Biochemist: The target is an aminoglycoside 6-adenylyltransferase from the Terrabacteria group, possibly just one domain of it: MRSEQEMLELIVHTAKDNDHIRAAMINGSRVNPNAQRDIFQDFDIIYFVTDIDSFTNDHTWIERFGEIMILQMPEAMGDPPATNDGHFAYLMQFMDGNRIDLTLFSLAKLSEF

The starting antibody Fv is: VH: EVQLVESGGGLVKPGGSLKLSCTASGFTFSNYEMSWVRQTPEKRLEWVAFIDPDGSDAYYPDTVKGRFTISRDNAENTLYLQMSSLKSEDTAIYYCARESNDAFDYWGLGTTLTVSS VL: DIQMTQSPSSLSASLGGRVTITCKASQDVFLYFAWYQHKPGKGPRLLIHYATLLHPGIPSRFSGSGSGRDYSFSISNLEPEDVATYYCLQSQTASSFGAGTKLELK

Folding the sequences together gives this model.
């Protein structure tokens, strides 16, 4: 099982390495600011991107986050699939027990955020 | 928009007490950890108090522990800092700050406390 | 307690230029690191968190880098609104700030 720090480094480096990702949030709570950081198995992240389609036209880019056991893409699961809503989610459960809930959020919609 | 508005600053003699308030708007106040951060006359920023979203747990650095009490009223969207046994080194601008993403993501404009003879 | 050594304490640069500010922590803070802009009469503004990630709405001419104990912050293509004092923050444990860097334009 990858550690919290290994997962956080992966999430942060992914954003830094991609010019389409212009900002990010990694949601979570700190219960005691005097304590060292807790282990956290689930990551809830937002990447603020210049163009959602550059990611969603080929979903294989998410494989960099690890070996996926279960993948859900709520916006792609409808019939017809949702389009151009300004957001797209990858809900990923990995073989090692970690989980990432990633939302892509369009910068064009940032004023509505 | 997220807004935080501090009030209650003033001039207090050493050993005195003062209570600060911070009114929050533009977000669901009860969902967020909140902190007080102060800026000294030397322009240093110092964290001084933290409270969890429901107000059940609070934490302080050693410099103010036992003298400062953070509290919140989620029904009134208001954060408080009760300060007692004030010292001259407590002179500062006090900011209300929202915690998110392991940082202080939104701050108020501050309210000034001066502790002087 | 984690001590933060921020340098320089002040600097002056030209419009359109580039500046770099550094912070060194007394122990590893990994990715629990942020940069703030502070202007008189306003509250501090979060620019960068997790060492390198822009907060939503912050222009990409602001950037951060570093790991472990050594962190850098840069502003490219300086604009008049960038005149401010800049602070680093560690949030690994008992959050603490650097002493600040006052930026002026020539």
């Amino acid at each position: 099982m990858r550690s919290e720090q290994e997962m956080l480094e992966l999430i942060v480096h992914t954003a830094k390495d991609n010019d389409h990702i212009r900002a990010a949030m990694i949601n979570g709570s700190r219960v005691n600011p005097n304590a060292q950081r807790d282990i956290f198995q689930d990551f809830d992240i937002i990447y603020f991107v210049t163009d959602i389609d550059s990611f969603t036209n080929d979903h294989t880019w998410i494989e960099r986050f690890g070996e996926i056991m279960i993948l859900q893409m709520p916006e792609a699961m409808g019939d017809p699939p949702a389009t151009n809503d300004g957001h797209f989610a990858y809900l990923m459960q990995f073989m090692d027990g970690n989980r990432i809930d990633l939302t892509l959020f369009s910068l064009a919609k940032l004023s509505e955020f | 928009e997220v807004q935080l508005v501090e009030s209650g600053g003033g001039l207090v003699k050493p050993g005195g007490s003062l209570k600060l308030s911070c009114t929050a708007s533009g977000f669901t106040f009860s969902n967020y950890e909140m902190s007080w951060v102060r800026q000294t006359p030397e322009k240093r920023l110092e964290w001084v108090a933290f409270i969890d979203p429901d107000g059940s747990d609070a934490y302080y650095p050693d410099t103010v522990k036992g003298r400062f009490t953070i509290s919140r009223d989620n029904a009134e969207n208001t954060l408080y800092l009760q300060m007692s046994s004030l010292k001259s080194e407590d002179t500062a601008i006090y900011y209300c700050a929202r915690e998110s993403n392991d940082a202080f993501d939104y701050w108020g404009l501050g309210t000034t406390l001066t502790v002087s003879s | 307690d984690i001590q933060m050594t921020q340098s320089p304490s002040s600097l002056s640069a030209s419009l359109g230029g580039r500046v770099t500010i550094t912070c060194k922590a007394s122990q590893d803070v990994f990715l629990y690191f942020a940069w703030y802009q502070h202007k008189p009469g306003k509250g501090p503004r979060l620019l960068i968190h997790y060492a390198t990630l822009l907060h939503p709405g912050i222009p990409s001419r602001f950037s951060g880098s570093g790991s472990g104990r050594d962190y850098s912050f840069s502003i490219s293509n300086l604009e008049p609104e960038d005149v401010a004092t800049y602070y680093c923050l560690q949030s690994q444990t008992a959050s603490s700030f650097g002493a600040g860097t006052k930026l002026e334009l020539k």

Where do they meet?

Structural biologist: On a helix carrying target Gln5, Leu8, Glu9, Val12 and Lys16, a strand from Arg22 to Asn27, and the stretch beyond, including the loop from Val31 to Ala35. The light chain, LC, covers the helix, and both it and the heavy chain, HC, reach the strand and loop. Numbering is sequential along each chain, and residues without HC or LC belong to the target. Every structure here is computed, and each verdict on binding comes from scoring a predicted interface, with nothing measured.

Biochemist: With the starting design as the baseline, what does LC Leu31Phe/Tyr32Gly do?

Structural biologist: It is predicted to weaken binding greatly. In the baseline, LC Leu31 lies against Leu8, Glu9 and Val12 on the helix, and LC Tyr32 against Leu8 and Arg37. The variant cannot be placed reliably. Phenylalanine may crowd the helix while glycine leaves a gap, but either could be responsible.

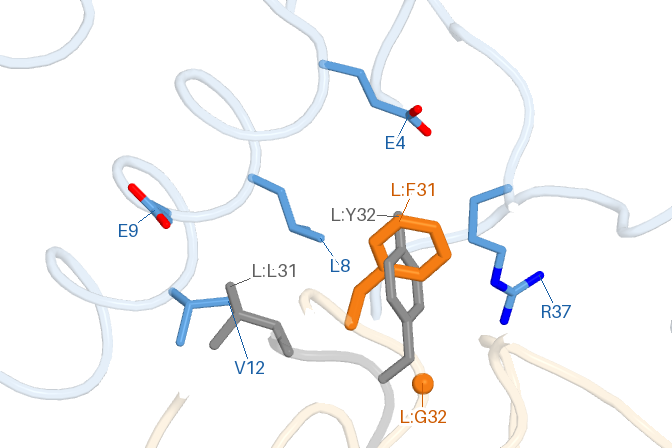
LC Leu31Phe/Tyr32Gly overlaid on the baseline pose near Leu8, Glu9, Val12 and Arg37, with old side chains gray, new ones orange and target residues blue. Here and below, any dashes link polar atoms that lie close in one sampled model; the text follows the consensus of the predictions, so the two can differ.

Biochemist: And HC Phe50Leu with LC Phe30Met/Tyr50Lys?

Structural biologist: That is a far poorer predicted binder, with no dependable pose. The baseline has HC Phe50 against Val31 and Pro33, and LC Phe30 against Gln5. LC Tyr50 covers Leu8, Val12 and Ile26 and hydrogen-bonds to the Ile26 backbone. Lysine seems ill suited to that nonpolar patch, although the other rings disappear too.

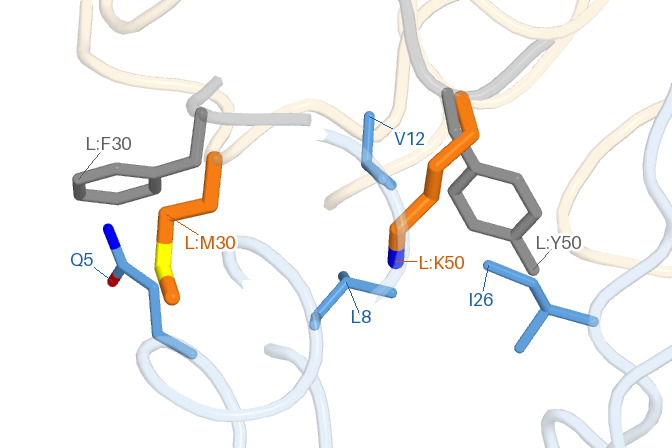
LC Tyr50Lys/Phe30Met superimposed on the baseline pose beside Gln5, Leu8, Val12 and Ile26.

Biochemist: What about LC Leu31Ile/Ser91Gln?

Structural biologist: The modelled interface deteriorates. LC Ile31 keeps Leu8 and Glu9 but loses Val12, perhaps because it branches closer to the backbone than leucine. The backbone hydrogen bond from LC Ser91 to Arg30 goes, and glutamine finds no lasting partner. LC Thr52 also leaves Lys16.

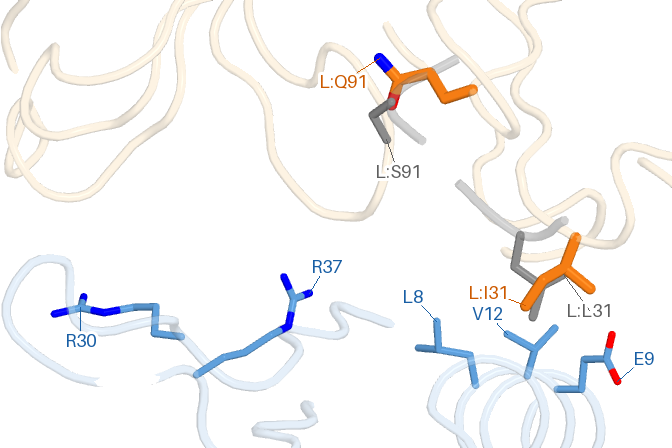
LC Leu31Ile/Ser91Gln with target Leu8, Glu9, Val12, Arg30 and Arg37.

Biochemist: How does LC Leu31Ile/Tyr32Asp/Leu54Ile fare?

Structural biologist: It is much inferior by the score, and its placement is uncertain. Aspartate puts a charge where a ring covered Leu8, which is plausibly costly. LC Leu54 rests on Arg22 and Ala23 and pairs backbones with Ala24, but whether isoleucine disturbs that is unknown.

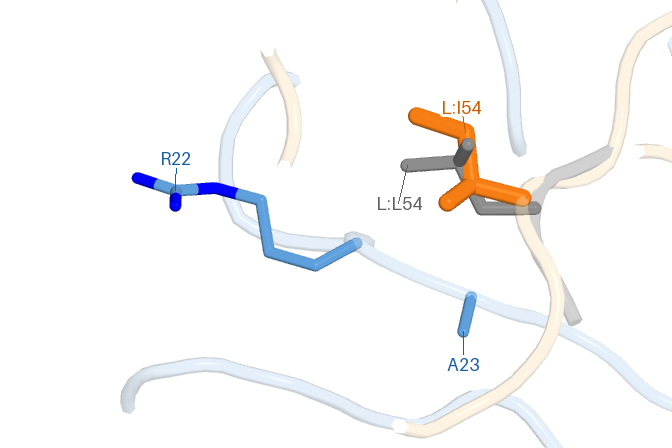
LC Leu54Ile laid over the baseline pose next to Arg22 and Ala23.

Biochemist: What happens with LC Leu53Phe/Thr93Val?

Structural biologist: Predicted binding weakens sharply, and no trustworthy pose emerges. LC Leu53 sits between Val12 on the helix and Ala24 on the strand, where a ring might not fit. Valine also lacks the hydroxyl with which LC Thr93 can hydrogen-bond to the Asn34 backbone.

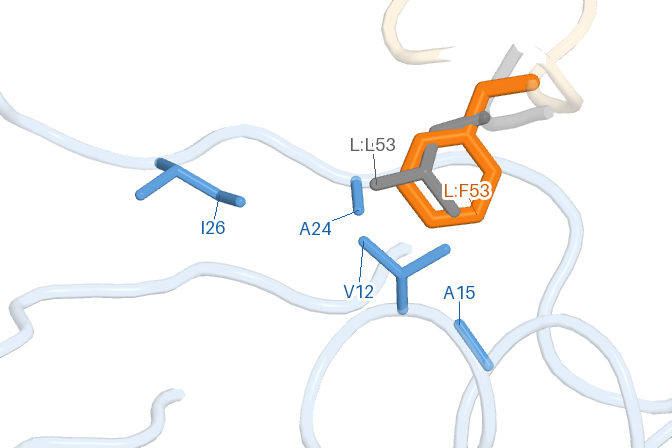
LC Leu53Phe among target Val12, Ala15, Ala24 and Ile26.

Biochemist: And HC Asn101Asp with LC Leu54Trp?

Structural biologist: The modelled interface improves, making this the baseline. HC Asp101 keeps the contact with Met25 and the hydrogen bond to the Ile26 backbone, and now also presses against Ile26. LC Trp54 retains leucine's contacts, possibly covering them more broadly. Elsewhere, HC Phe50 reaches Asn32 and LC Leu53 reaches Ala15. Neither replacement can take the credit alone.

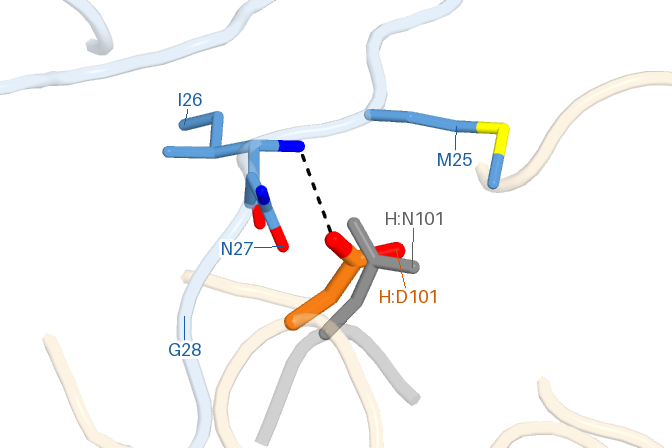
HC Asn101Asp beside target Met25, Ile26, Asn27 and Gly28.

Biochemist: From there, what does LC Leu53Phe/Ser95Tyr give?

Structural biologist: A much poorer predicted binder that cannot be positioned with confidence. LC Leu53 now nestles against Val12 and Ala15, while LC Ser95 only grazes Val31. Both variants with LC Phe53 lose a reliable pose, suggesting limited room there, though each carries another replacement.

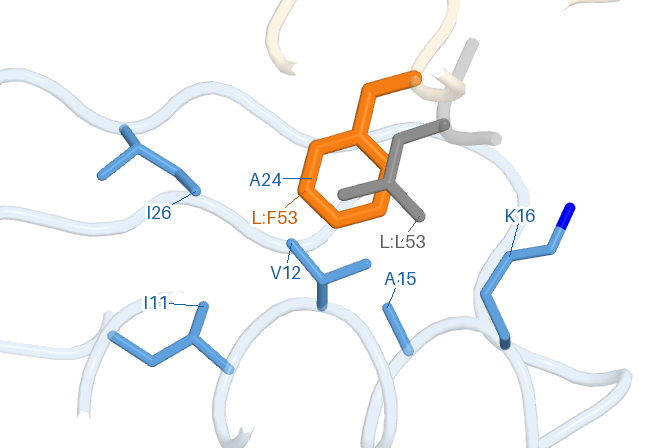
LC Leu53Phe surrounded by target Ile11, Val12, Ala15, Lys16, Ala24 and Ile26.

Biochemist: What about HC Glu33Thr with LC Thr52Asp/His55Ile?

Structural biologist: By the score, it is far inferior. HC Thr33 meets Asn32, whereas glutamate in this baseline only brushes Ser29. LC Asp52 stays against Lys16, with no salt bridge despite the opposite charges, and LC Ile55 skims Ala23 as histidine did. The losses lie elsewhere and may reflect a shifted fit: HC Tyr59 leaves Ala35, HC Asp101 leaves Met25, and LC Leu53 leaves Ala15.

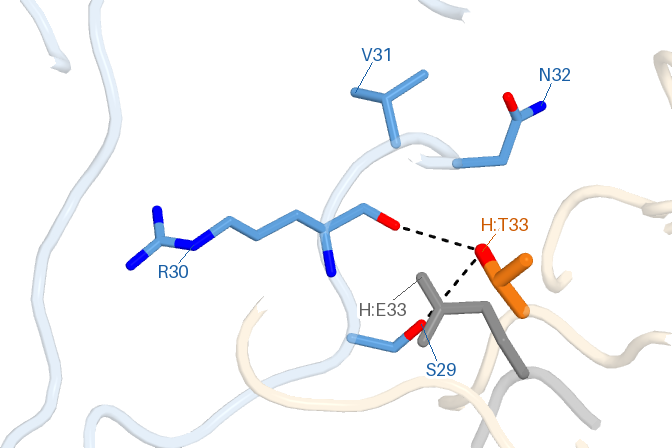
HC Glu33Thr near target Ser29, Arg30, Val31 and Asn32.

Biochemist: And HC Ser100Gly/Asp101Asn with LC His49Leu?

Structural biologist: This is predicted to strengthen binding and becomes the baseline. The restored HC Asn101 keeps the hydrogen bond to the Ile26 backbone but packs less closely. HC Gly100 gives up a faint touch on Ser29, and LC Leu49 loses histidine's hydrogen bond to the Ala24 backbone. HC Glu33 settles against Ser29, while HC Tyr59 leaves Ala35 and LC Trp54 leaves Arg22. These contacts do not explain the gain.

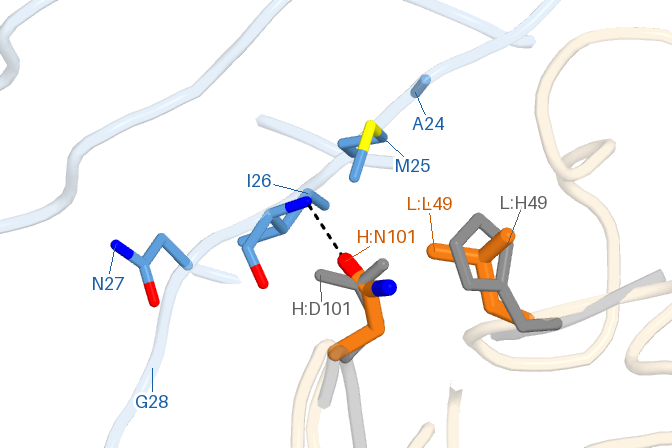
HC Asp101Asn and LC His49Leu along target Ala24 to Gly28.

Biochemist: What comes of HC Glu99Phe/Asp102Asn?

Structural biologist: It is a better predicted binder, so both replacements carry forward. The two acids only graze Arg30 in the baseline, and the starting design's salt bridge from HC Asp102 to Arg37 is already gone. HC Phe99 now lies against Pro33, while HC Asn102 brushes Val31. HC Asp52 gains a hydrogen bond to Asn32, the HC Asn101 backbone gains one to Asn27, and LC His55 meets Met25, though HC Glu33 leaves Ser29. An aromatic face suits proline, and shedding poorly paired charges may help too.

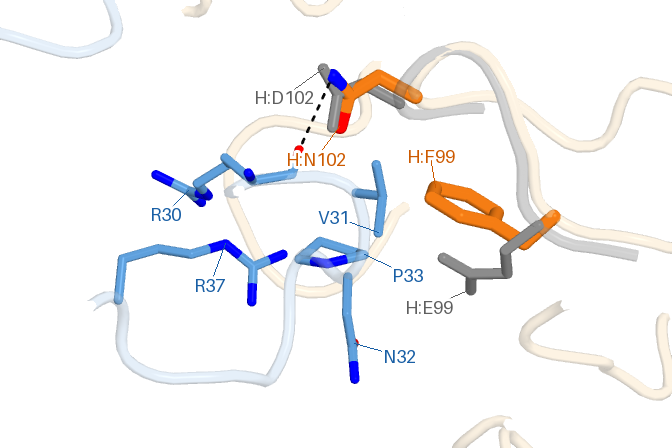
HC Glu99Phe/Asp102Asn with target Arg30, Val31, Asn32, Pro33 and Arg37.

Biochemist: How about HC Glu33Pro with LC Leu49Phe/Gln92Gly?

Structural biologist: The modelled interface deteriorates badly. These positions make only glancing contacts before and after: HC 33 near Val31, LC 49 near Ala24, and LC 92 near Pro33. Yet HC Asn101 loses its bond to Asn27, and LC His55 leaves Met25. Proline and glycine could alter the antibody's backbone, or phenylalanine could displace its neighbours.

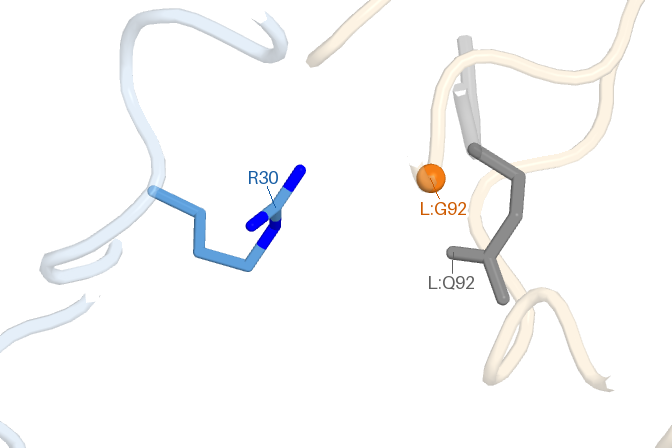
LC Gln92Gly next to target Arg30.

Biochemist: And HC Phe99Met with LC Phe30Ile/Trp54Phe?

Structural biologist: That is predicted to weaken binding considerably. HC Met99 gives up Pro33 and only skims Val31, and LC Ile30 merely brushes Gln5, where the ring sat firmly. LC Phe54 keeps Ala23 and Ala24 and even adds packing and a backbone hydrogen bond with Arg22. That makes the lost rings at HC 99 and LC 30 the likelier causes.

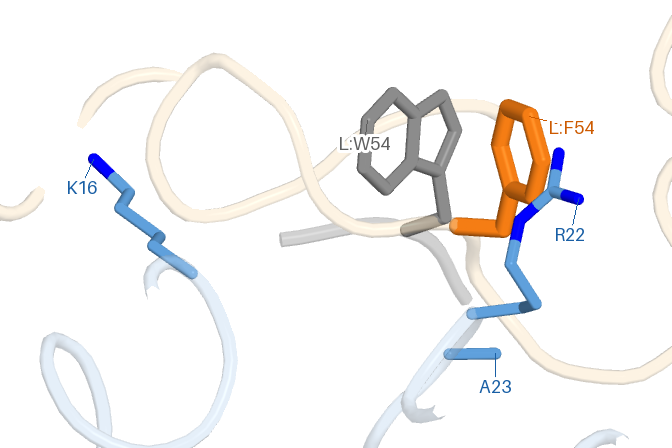
LC Trp54Phe near target Lys16, Arg22 and Ala23.

Biochemist: What does HC Phe50Tyr with LC Tyr32Trp/Ser91Val do?

Structural biologist: It is markedly inferior by the score. HC Tyr50 loses phenylalanine's hold on Asn32 and Pro33, perhaps because the hydroxyl does not fit. LC Trp32 still covers Leu8, and LC Val91 loses a light touch on Pro33. HC Asp52, HC Tyr59 and HC Asn101 also lose their respective contacts with Asn32, Asn34 and Asn27. New ones with Lys16, Ala23 and Ala24 apparently cannot make up for releasing the loop.

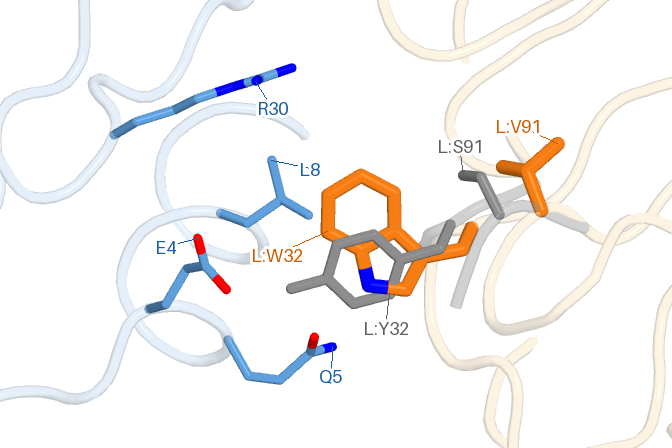
LC Tyr32Trp/Ser91Val with target Glu4, Gln5, Leu8 and Arg30.

Biochemist: And LC Phe30Tyr/Ser91Ala?

Structural biologist: Predicted binding is essentially unchanged, and the baseline stays. LC Tyr30 lies on Gln5 as phenylalanine does. LC Ala91 grazes Pro33 like serine and also brushes Arg37. Keeping a ring at one position and a small residue at the other seems to preserve the fit.

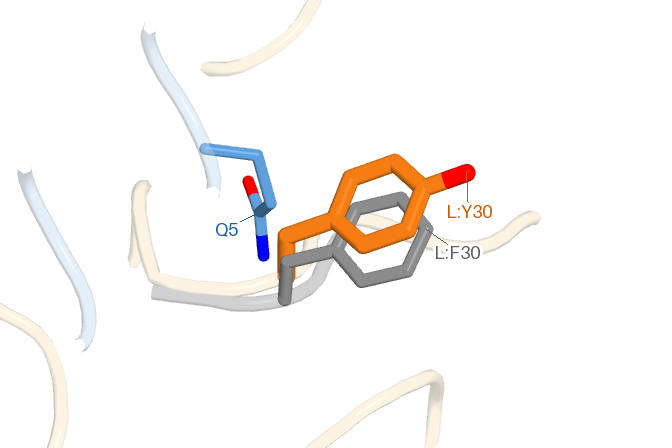
LC Phe30Tyr against target Gln5.

Biochemist: What about HC Asn101Asp with LC Trp54Leu?

Structural biologist: It is a far poorer predicted binder. HC Asp101 still meets Met25 and hydrogen-bonds to Ile26 and Asn27, and LC Leu54 keeps Ala23 and Ala24. However, HC Asp52 loses Asn32 and LC His55 loses Met25. Aspartate appeared in an earlier improvement alongside tryptophan, so losing tryptophan may be what matters, but the background differs and neither replacement is isolated.

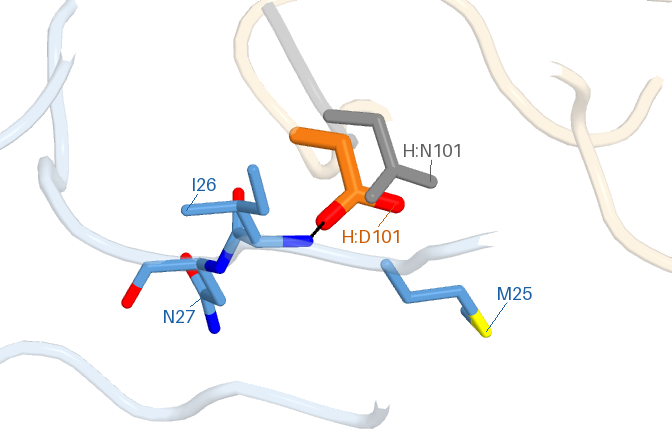
HC Asn101Asp beside target Met25, Ile26 and Asn27.

Biochemist: Which design is best overall?

Structural biologist: The one carrying HC Glu99Phe/Ser100Gly/Asp102Asn and LC His49Leu/Leu54Trp. It is a far better predicted binder than the start, with a confidently modelled interface. Its sequence is: VH: EVQLVESGGGLVKPGGSLKLSCTASGFTFSNYEMSWVRQTPEKRLEWVAFIDPDGSDAYYPDTVKGRFTISRDNAENTLYLQMSSLKSEDTAIYYCARFGNNAFDYWGLGTTLTVSS VL: DIQMTQSPSSLSASLGGRVTITCKASQDVFLYFAWYQHKPGKGPRLLILYATLWHPGIPSRFSGSGSGRDYSFSISNLEPEDVATYYCLQSQTASSFGAGTKLELK

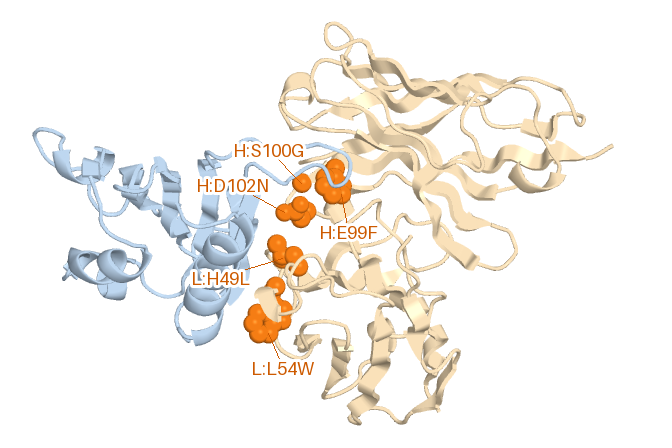
The whole final complex, with the target pale blue, the antibody pale orange and side chains that differ from the start as orange spheres.

Biochemist: So what does this target want from a binder?

Structural biologist: The predictions favor well-fitted nonpolar cover on the helix: leucines at LC 31 and 53 around Val12, tyrosines at LC 32 and 50 on Leu8, and phenylalanine or tyrosine at LC 30 on Gln5. On the strand, they favor hydrogen bonds to the target backbone from LC Tyr50, LC Trp54 and HC Asn101, with LC His55 and LC Pro56 against Met25. At the loop, they favor phenylalanines at HC 50 and 99 on Pro33, HC Asp52 bonding to Asn32, and HC Trp47 and HC Tyr59 against Asn34.

They disfavor variants that put rings at LC 31 or 53, charges at LC 32 or 50, anything larger than serine at LC 91, or substitutes for the phenylalanines at the loop. Since replacements always come in combination, each preference for a single position remains an inference.